# A minibinder for the Vibrio TusC homolog

Target, the protein TusC homolog from Vibrio: MSKIAFVFRSHPHSTACGREGLDALLAASAYSEELQVFFLGNGVTQLISGQDTTGIYSRDYLPAFRLMELYDIENVLICQSSMQEYGLSPDDLLIQGVILPRAEIGARLSECHKVITF

Starting minibinder: RPRRYLFLDYLAENAPDLPDRVHARLERLVEEHADDFDVLLDPDASKAEAKAALKRINRALVELASQPEYLPYHSESIRNFGFFALEVIERR

Folding the sequences together gives this model.
Amino acid sequence: MSKIAFVFRSHPHSTACGREGLDALLAASAYSEELQVFFLGNGVTQLISGQDTTGIYSRDYLPAFRLMELYDIENVLICQSSMQEYGLSPDDLLIQGVILPRAEIGARLSECHKVITF
Amino acid sequence: RPRRYLFLDYLAENAPDLPDRVHARLERLVEEHADDFDVLLDPDASKAEAKAALKRINRALVELASQPEYLPYHSESIRNFGFFALEVIERR
Repeated sequence: MSKIAFVFRSHPHSTACGREGLDALLAASAYSEELQVFFLGNGVTQLISGQDTTGIYSRDYLPAFRLMELYDIENVLICQSSMQEYGLSPDDLLIQGVILPRAEIGARLSECHKVITF
Repeated sequence: RPRRYLFLDYLAENAPDLPDRVHARLERLVEEHADDFDVLLDPDASKAEAKAALKRINRALVELASQPEYLPYHSESIRNFGFFALEVIERR
């Protein structure tokens, strides 16, 4: 009933914020099925494929991607304007999510009871 | 020992810095949730049954980690269980 937004805004390199966000998200999934996951701003760069020489993902991104699906965290929303700002296309991303205009991102955030940013 | 304890072997390899007392408490958690671990590790269980067991175990881990003496190991326990479960479920 009460939607909780997990907003990833931090750059993935050299910061623990993405890992802390993932840990909090997995813990929250124990008590809520109303989780909404947002990638905004610098956070969209956490989704870039090809971070290592083996191709599609870095170690840090693949676990987040696969664990969300495994734990039935299905509402993954990605800000279109943020992607454009970083020159990213849907083909650059490691995960499946709904890419939405900024106005729709704002609407979805306003539906959430609590917003936690990483 | 029974397959339900494989998670503890995984922790020993992937989180070797966990204090012995935390490891012992996690052993008790495995015993308290033996049926869930058995389902998770059962190659004949459906993916839906294994995911349901995973969620029950995750809830138990989160409840344990809310206690002050276990809180510092919260992230490592929950994250390593997630990776352990991923290997188990995605392999079969």

All structures and binding outcomes here are a computer model's predictions, not measurements.

## The faces of binder helices 3 and 4

The first mutant paired Leu54→Lys with Glu63→Arg in helix 3 and was predicted to bind far more weakly than the starting design, which remained the current lead. Leu54 had rested against the target's Leu70 and Tyr71, while Glu63 only grazed target Tyr31. The mutant could not be placed reliably on the target. A charge in that hydrophobic patch was a plausible cause, although neither mutation was tested alone.

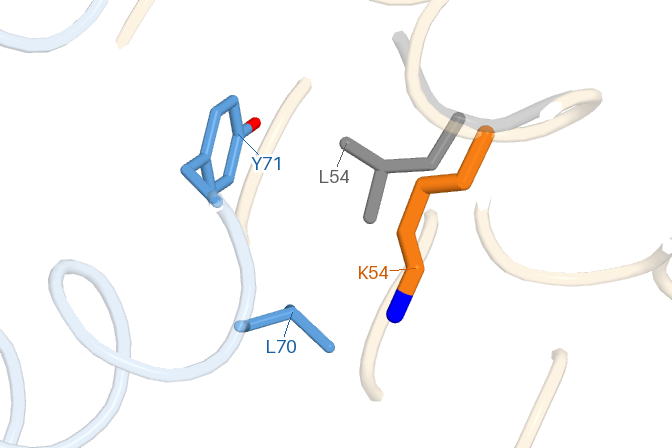
Leu54→Lys, overlaid on the earlier design's pose, near target Leu70 and Tyr71, with the old side chain gray, the new one orange and target residues blue. Throughout, dashed lines are the polar contacts of just the one model drawn; the text follows the consensus of the predictions, so the two can differ.

Phe81→His with Gly82→Phe, in helix 4, gave a poorer predicted binder. Position 81 stayed at the fringe of target Tyr71, while the new ring at 82 pressed against target Leu26, Leu67 and Tyr71. However, binder Ile78 lost target Leu26 and binder Leu86 lost target Leu70, suggesting that the added bulk displaced neighboring contacts.

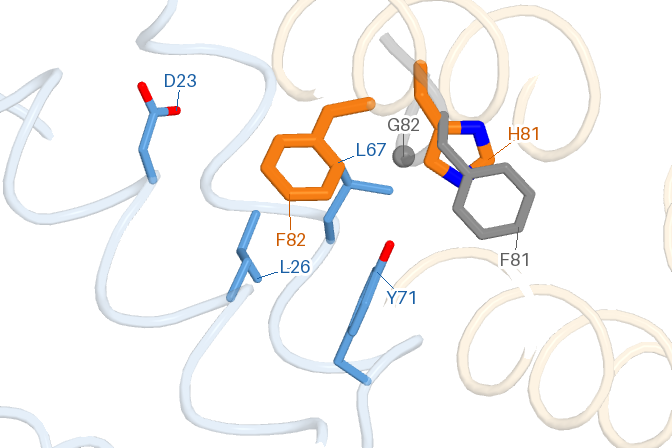
Gly82→Phe and Phe81→His with target Asp23, Leu26, Leu67 and Tyr71.

With Val62→Ile in helix 3 and Phe83→Leu in helix 4, predicted binding was weaker. Ile62 kept valine's partners, target Ala27 and Tyr31, and position 83 moved from target Pro63 to Ala64 and Leu67. The binder's Arg59 and Ile78 also lost their packing on target Ala30 and Leu26, respectively. Either change in shape could have loosened the fit.

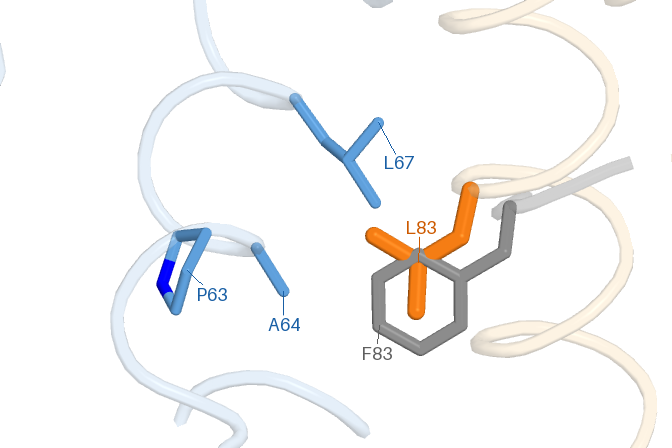
Phe83→Leu with target Pro63, Ala64 and Leu67.

Lys55→Ile, in helix 3, was predicted to be harmful. The lysine had lain against target Asp72 and formed a salt bridge with it, whereas isoleucine only brushed Tyr71 and Asp72. This acidic edge of the target appeared to favor a long, positively charged side chain.

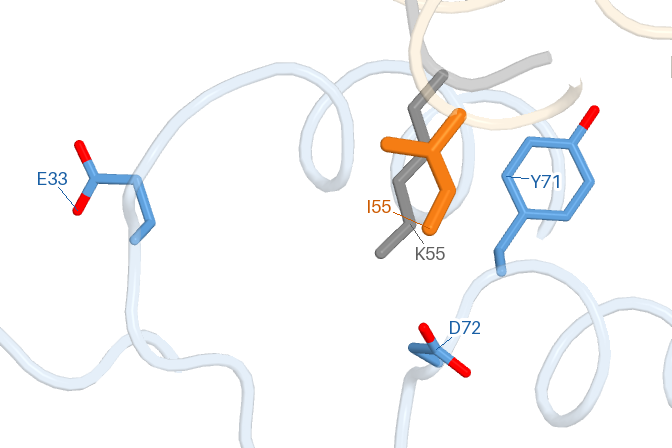
Lys55→Ile with target Glu33, Tyr71 and Asp72.

Combining Asn58→Ile in helix 3 with Phe83→Val in helix 4 made predicted binding much weaker. Asn58 had hydrogen-bonded to the backbone of target Leu26 and leaned on Tyr71, and Phe83 had covered target Pro63. Isoleucine's side chain cannot make that bond, and valine has less reach than phenylalanine. Either loss may have mattered, but the model found no dependable pose to examine.

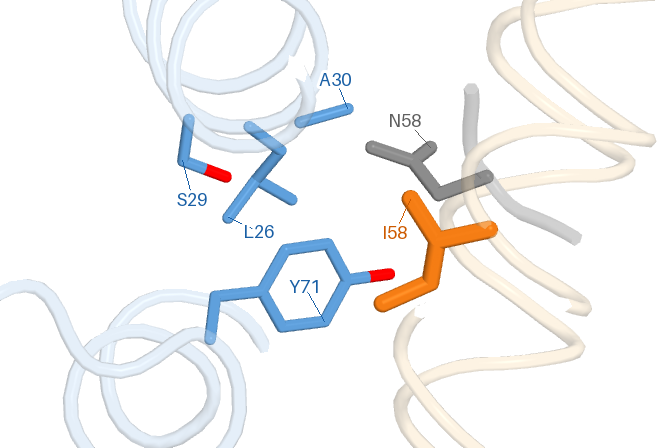
Asn58→Ile with target Leu26, Ser29, Ala30 and Tyr71.

## The polar edges near target Asp23 and Tyr31

Arg79→Asp, in helix 4, left predicted binding essentially unchanged, and the starting design stayed the current lead. Arginine had formed a salt bridge with target Asp23 while sitting near the like charge of target Arg19. Aspartate reversed the arrangement, pairing with Arg19 and lying against Asp23. Each apparently balanced an attraction against a repulsion.

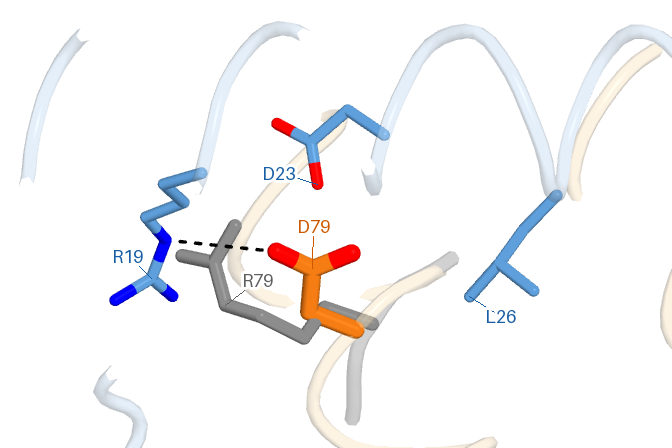
Arg79→Asp with target Arg19, Asp23 and Leu26.

The mutant carrying Leu26→Phe in helix 2 and Glu63→Asp in helix 3 was predicted to bind more tightly, and it became the current lead. Binder position 26 had no lasting contact with the target in either form. The shorter acid at 63 hydrogen-bonded to target Tyr31, which glutamate had only skimmed, and binder Lys51 gained a hydrogen bond to the backbone of target Glu69. These bonds may explain the gain, though an indirect effect of Phe26 could not be excluded.

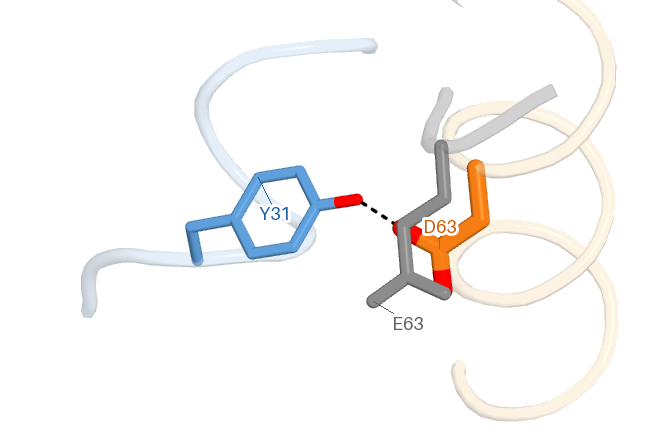
Glu63→Asp with target Tyr31.

## Helix 3 against target Leu70 and Ala27

Leu54→Met produced a poorer predicted binder than the current lead. Methionine still met target Leu70 and Tyr71, but binder Lys51 lost its bond to the Glu69 backbone, and binder Ile78 came away from target Leu26 and Ala27. Hydrophobicity alone seemed insufficient here, and leucine's branched shape may have seated the helix better.

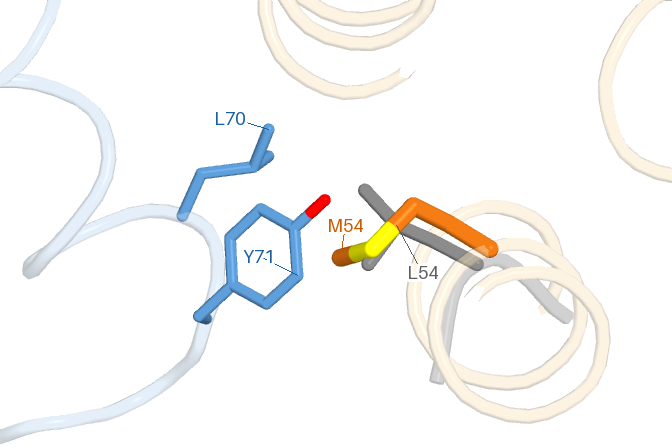
Leu54→Met with target Leu70 and Tyr71.

Lys51→Phe was predicted to be very harmful. Lysine had formed salt bridges with target Glu69 and Asp72, hydrogen-bonded to the Glu69 backbone and lain along Leu70. A phenyl ring could offer the hydrophobic contact but none of the polar ones, which probably explains why no convincing complex emerged.

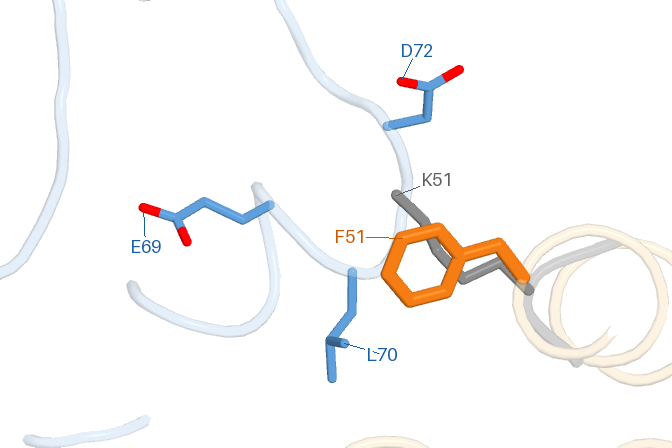
Lys51→Phe with target Glu69, Leu70 and Asp72.

Predicted binding was also far weaker with Val62→Met. Valine had nestled among target Ala27, Ala30 and Tyr31, whereas methionine retained only Ala27. Binder Asn58 lost its bond to the backbone of target Leu26, and the binder's Arg59 and Ile78 lost packing too. The longer side chain seemed to fit poorly against the small alanines in this design.

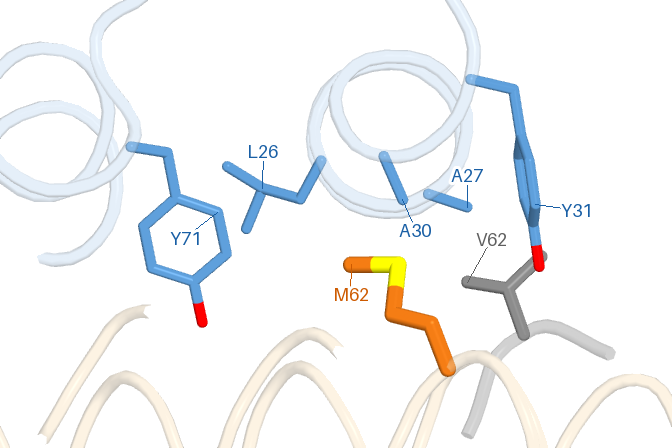
Val62→Met with target Leu26, Ala27, Ala30, Tyr31 and Tyr71.

## Helix 4 and the adjoining face of helix 3

The helix 4 mutant with Arg79→Gln and Leu86→Ala was predicted to bind more weakly. Glutamine replaced the salt bridge to target Asp23 with a hydrogen bond, and alanine scarcely reached target Leu67 and Leu70, which leucine had covered. Since position 79 had tolerated a charge reversal, the lost hydrophobic packing was the likelier cause.

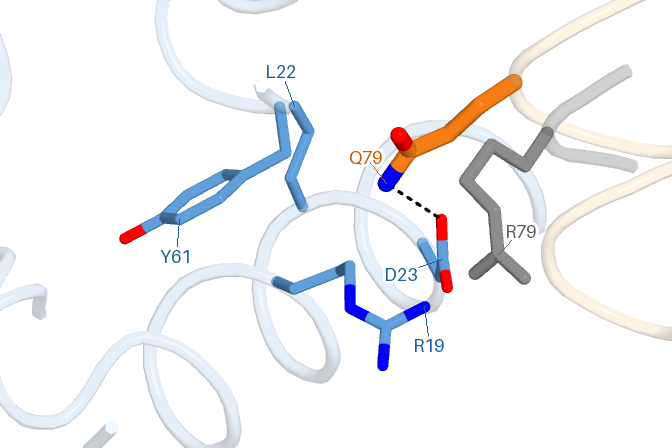
Arg79→Gln with target Arg19, Leu22, Asp23 and Tyr61.

Phe83→Tyr with Ala85→Leu, also in helix 4, yielded a better predicted binder, which took over as the current lead. Tyr83 stayed on target Tyr61 but left Ala64. Leu85 reached target Tyr71, where alanine had only grazed Leu70. Binder Leu86 shifted from target Leu70 onto Pro63 and Ala64, and binder Asn58 gained a hydrogen bond to target Ser29. The larger side chains may have reseated the helix favorably, but their separate contributions were unknown.

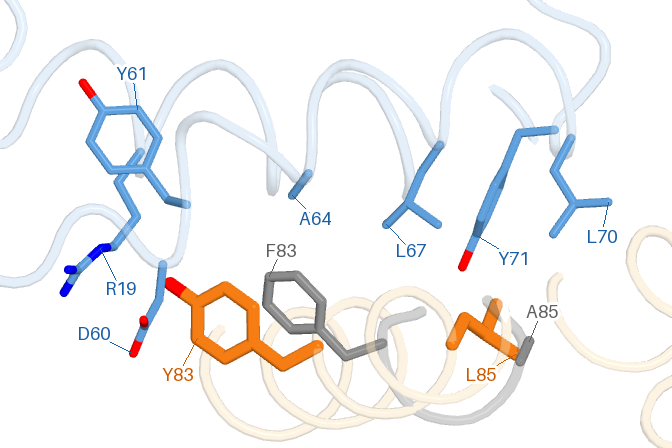
Phe83→Tyr and Ala85→Leu with target Arg19, Asp60, Tyr61, Ala64, Leu67, Leu70 and Tyr71.

Leu54→Gln together with Arg79→Asn gave a much poorer predicted binder than the new lead. Leu54 had covered target Leu70 and Tyr71, and Arg79 had lain against target Arg19 and paired with Asp23. The mutant had no trustworthy pose. Given the sensitivity of position 54, a polar amide there was the stronger suspect.

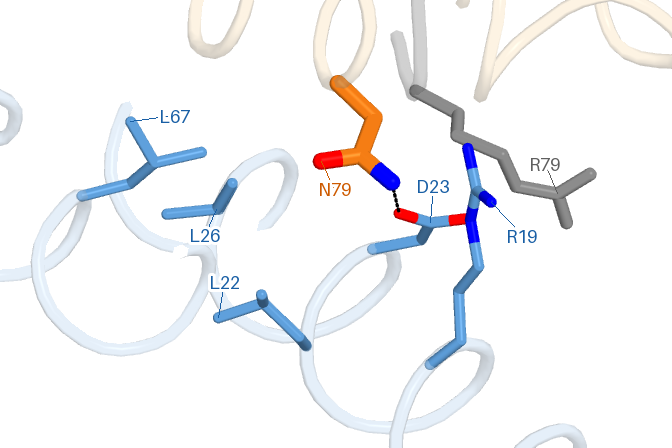
Arg79→Asn with target Arg19, Leu22, Asp23, Leu26 and Leu67.

Leu54→Phe with Tyr83→Gln was predicted to be highly harmful. Phe54 kept target Tyr71 but lost Leu70, and Gln83 gave up target Tyr61 without finding a stable partner. Along helix 3, Lys47 lost its salt bridge to target Glu69, Lys51 left target Leu70, and Asn58 lost its bond to the target backbone. An oversized ring at 54 and a missing ring at 83 could both have contributed.

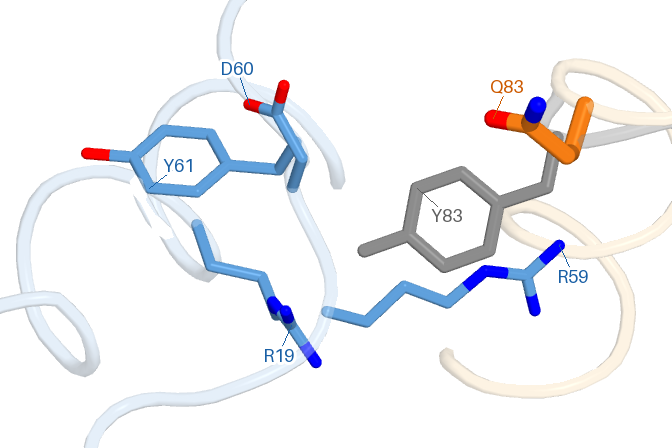
Tyr83→Gln with target Arg19, Arg59, Asp60 and Tyr61.

When Val62→Met was combined with Leu86→Phe, predicted binding was weaker. This time methionine kept target Ala27, Ala30 and Tyr31, and Phe86 kept leucine's partners, target Pro63 and Ala64. Binder Arg79 lost its packing on target Asp23, but other contacts were gained, so the contacts did not clearly explain the decline.

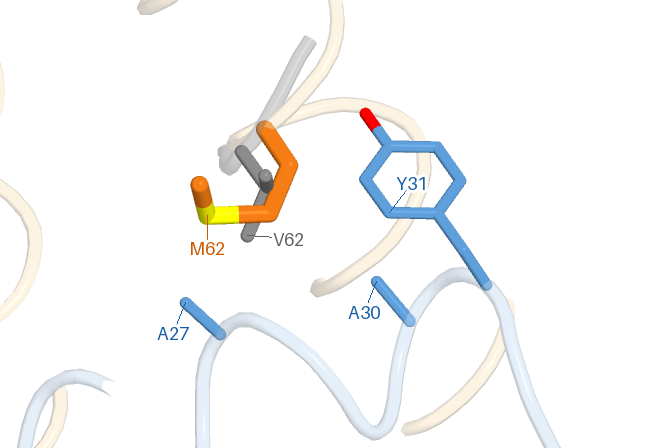
Val62→Met with target Ala27, Ala30 and Tyr31.

The helix 4 pair Ile78→Val and Phe81→Thr was predicted to bind far more weakly. Isoleucine had sat against target Ala27, which the shorter valine hardly reached. Position 81 remained marginal to target Tyr71, but binder Leu85 lost its hold on that ring. Shrinking both side chains may have left the hydrophobic center underfilled.

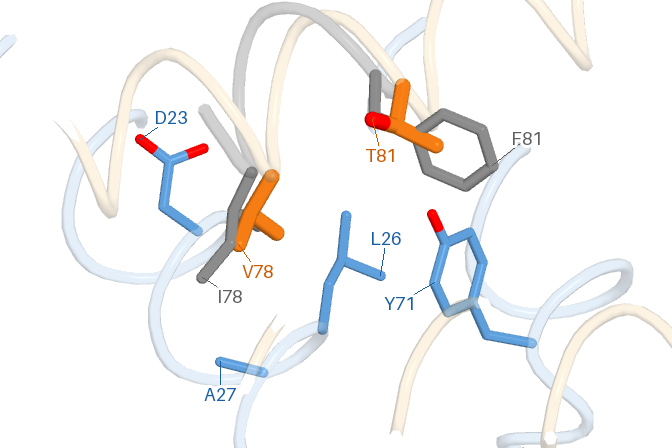
Ile78→Val and Phe81→Thr with target Asp23, Leu26, Ala27 and Tyr71.

Arg79→Asp with Leu85→Phe made a far poorer predicted binder. Asp79 again paired with target Arg19 beside the like charge of Asp23, while position 85 switched from target Tyr71 to Leu70. Because Arg79→Asp alone had been predicted to be harmless in the starting design, suspicion fell on Phe85, although the background now differed.

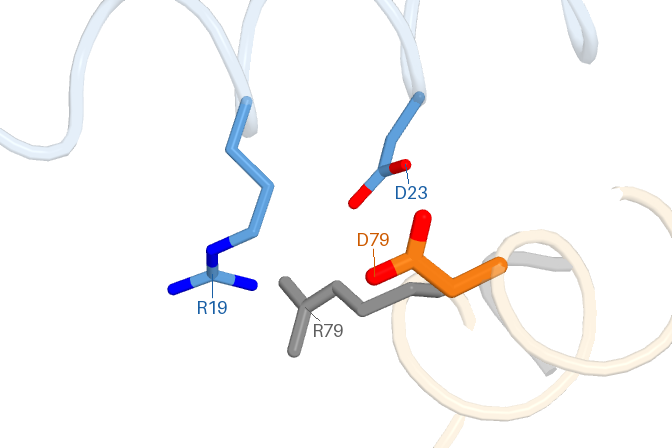
Arg79→Asp with target Arg19 and Asp23.

Gly82→Ala, in helix 4, was predicted to be helpful, and this mutant became the current lead. Glycine had only light contact with target Leu67 and Tyr71, and alanine extended this to target Leu26. Binder Glu90 settled against target Arg66, while binder Ile89 left target Leu70. Alanine may have stabilized the helix and filled a small gap without the crowding suspected for phenylalanine.

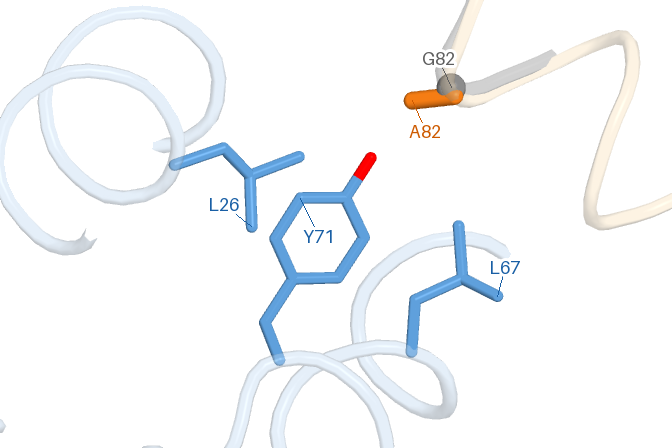
Gly82→Ala with target Leu26, Leu67 and Tyr71.

Lys55→Arg, in helix 3, made no appreciable difference to predicted binding and was not kept. Lysine had formed salt bridges with target Glu33 and Asp72, while arginine paired with Glu33 alone. Set beside the isoleucine result, this suggested that positive charge mattered more than the exact pairing.

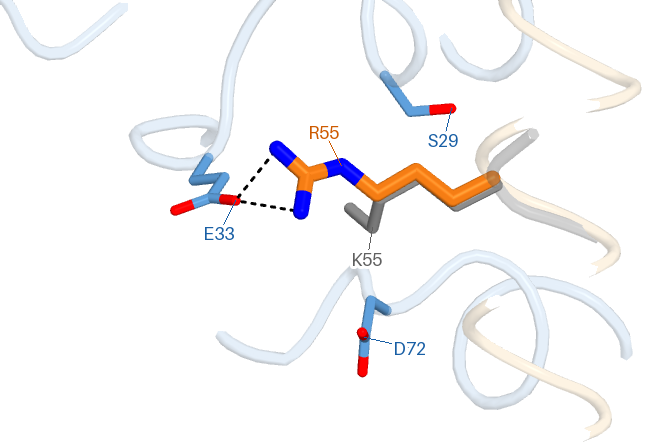
Lys55→Arg with target Ser29, Glu33 and Asp72.

## The whole interface

The best design overall carried Leu26→Phe, Glu63→Asp, Gly82→Ala, Phe83→Tyr and Ala85→Leu. It was predicted to bind far more tightly than the starting design, and its interface was modelled with confidence.

Final sequence: RPRRYLFLDYLAENAPDLPDRVHARFERLVEEHADDFDVLLDPDASKAEAKAALKRINRALVDLASQPEYLPYHSESIRNFAYFLLEVIERR

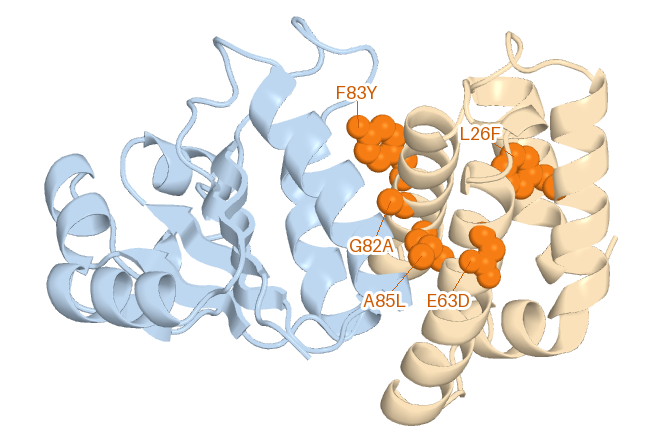
The whole final complex, with the target pale blue, the binder pale orange and side chains that differ from the start as orange spheres.

The predictions favored a closely fitted hydrophobic center. On the binder, this meant leucine at 54 against target Leu70 and Tyr71, compact valine at 62 among target Ala27, Ala30 and Tyr31, and alanine at 82. Evidence from paired mutations also supported isoleucine at 78 on target Ala27, an aromatic ring at 83 on Tyr61, leucine at 85 on Tyr71, and leucine at 86 over Pro63 and Ala64.

Around that center, they favored lysine at binder position 51 and a positive charge at 55, facing the target's acidic Glu69, Asp72 and Glu33. Binder Asn58 and Asp63 supplied hydrogen bonds to the target's Leu26 backbone, Ser29 and Tyr31, though neither was tested alone. Binder position 79, between target Arg19 and Asp23, accepted either charge in the starting design.

The predictions argued against hydrophobic replacements for the binder's Lys51 and Lys55, and against methionine at 54 or 62. Less certainly, they disfavored polar or aromatic residues at 54, large rings at 82, 85 or 86, and smaller side chains at 78, 83 or 86.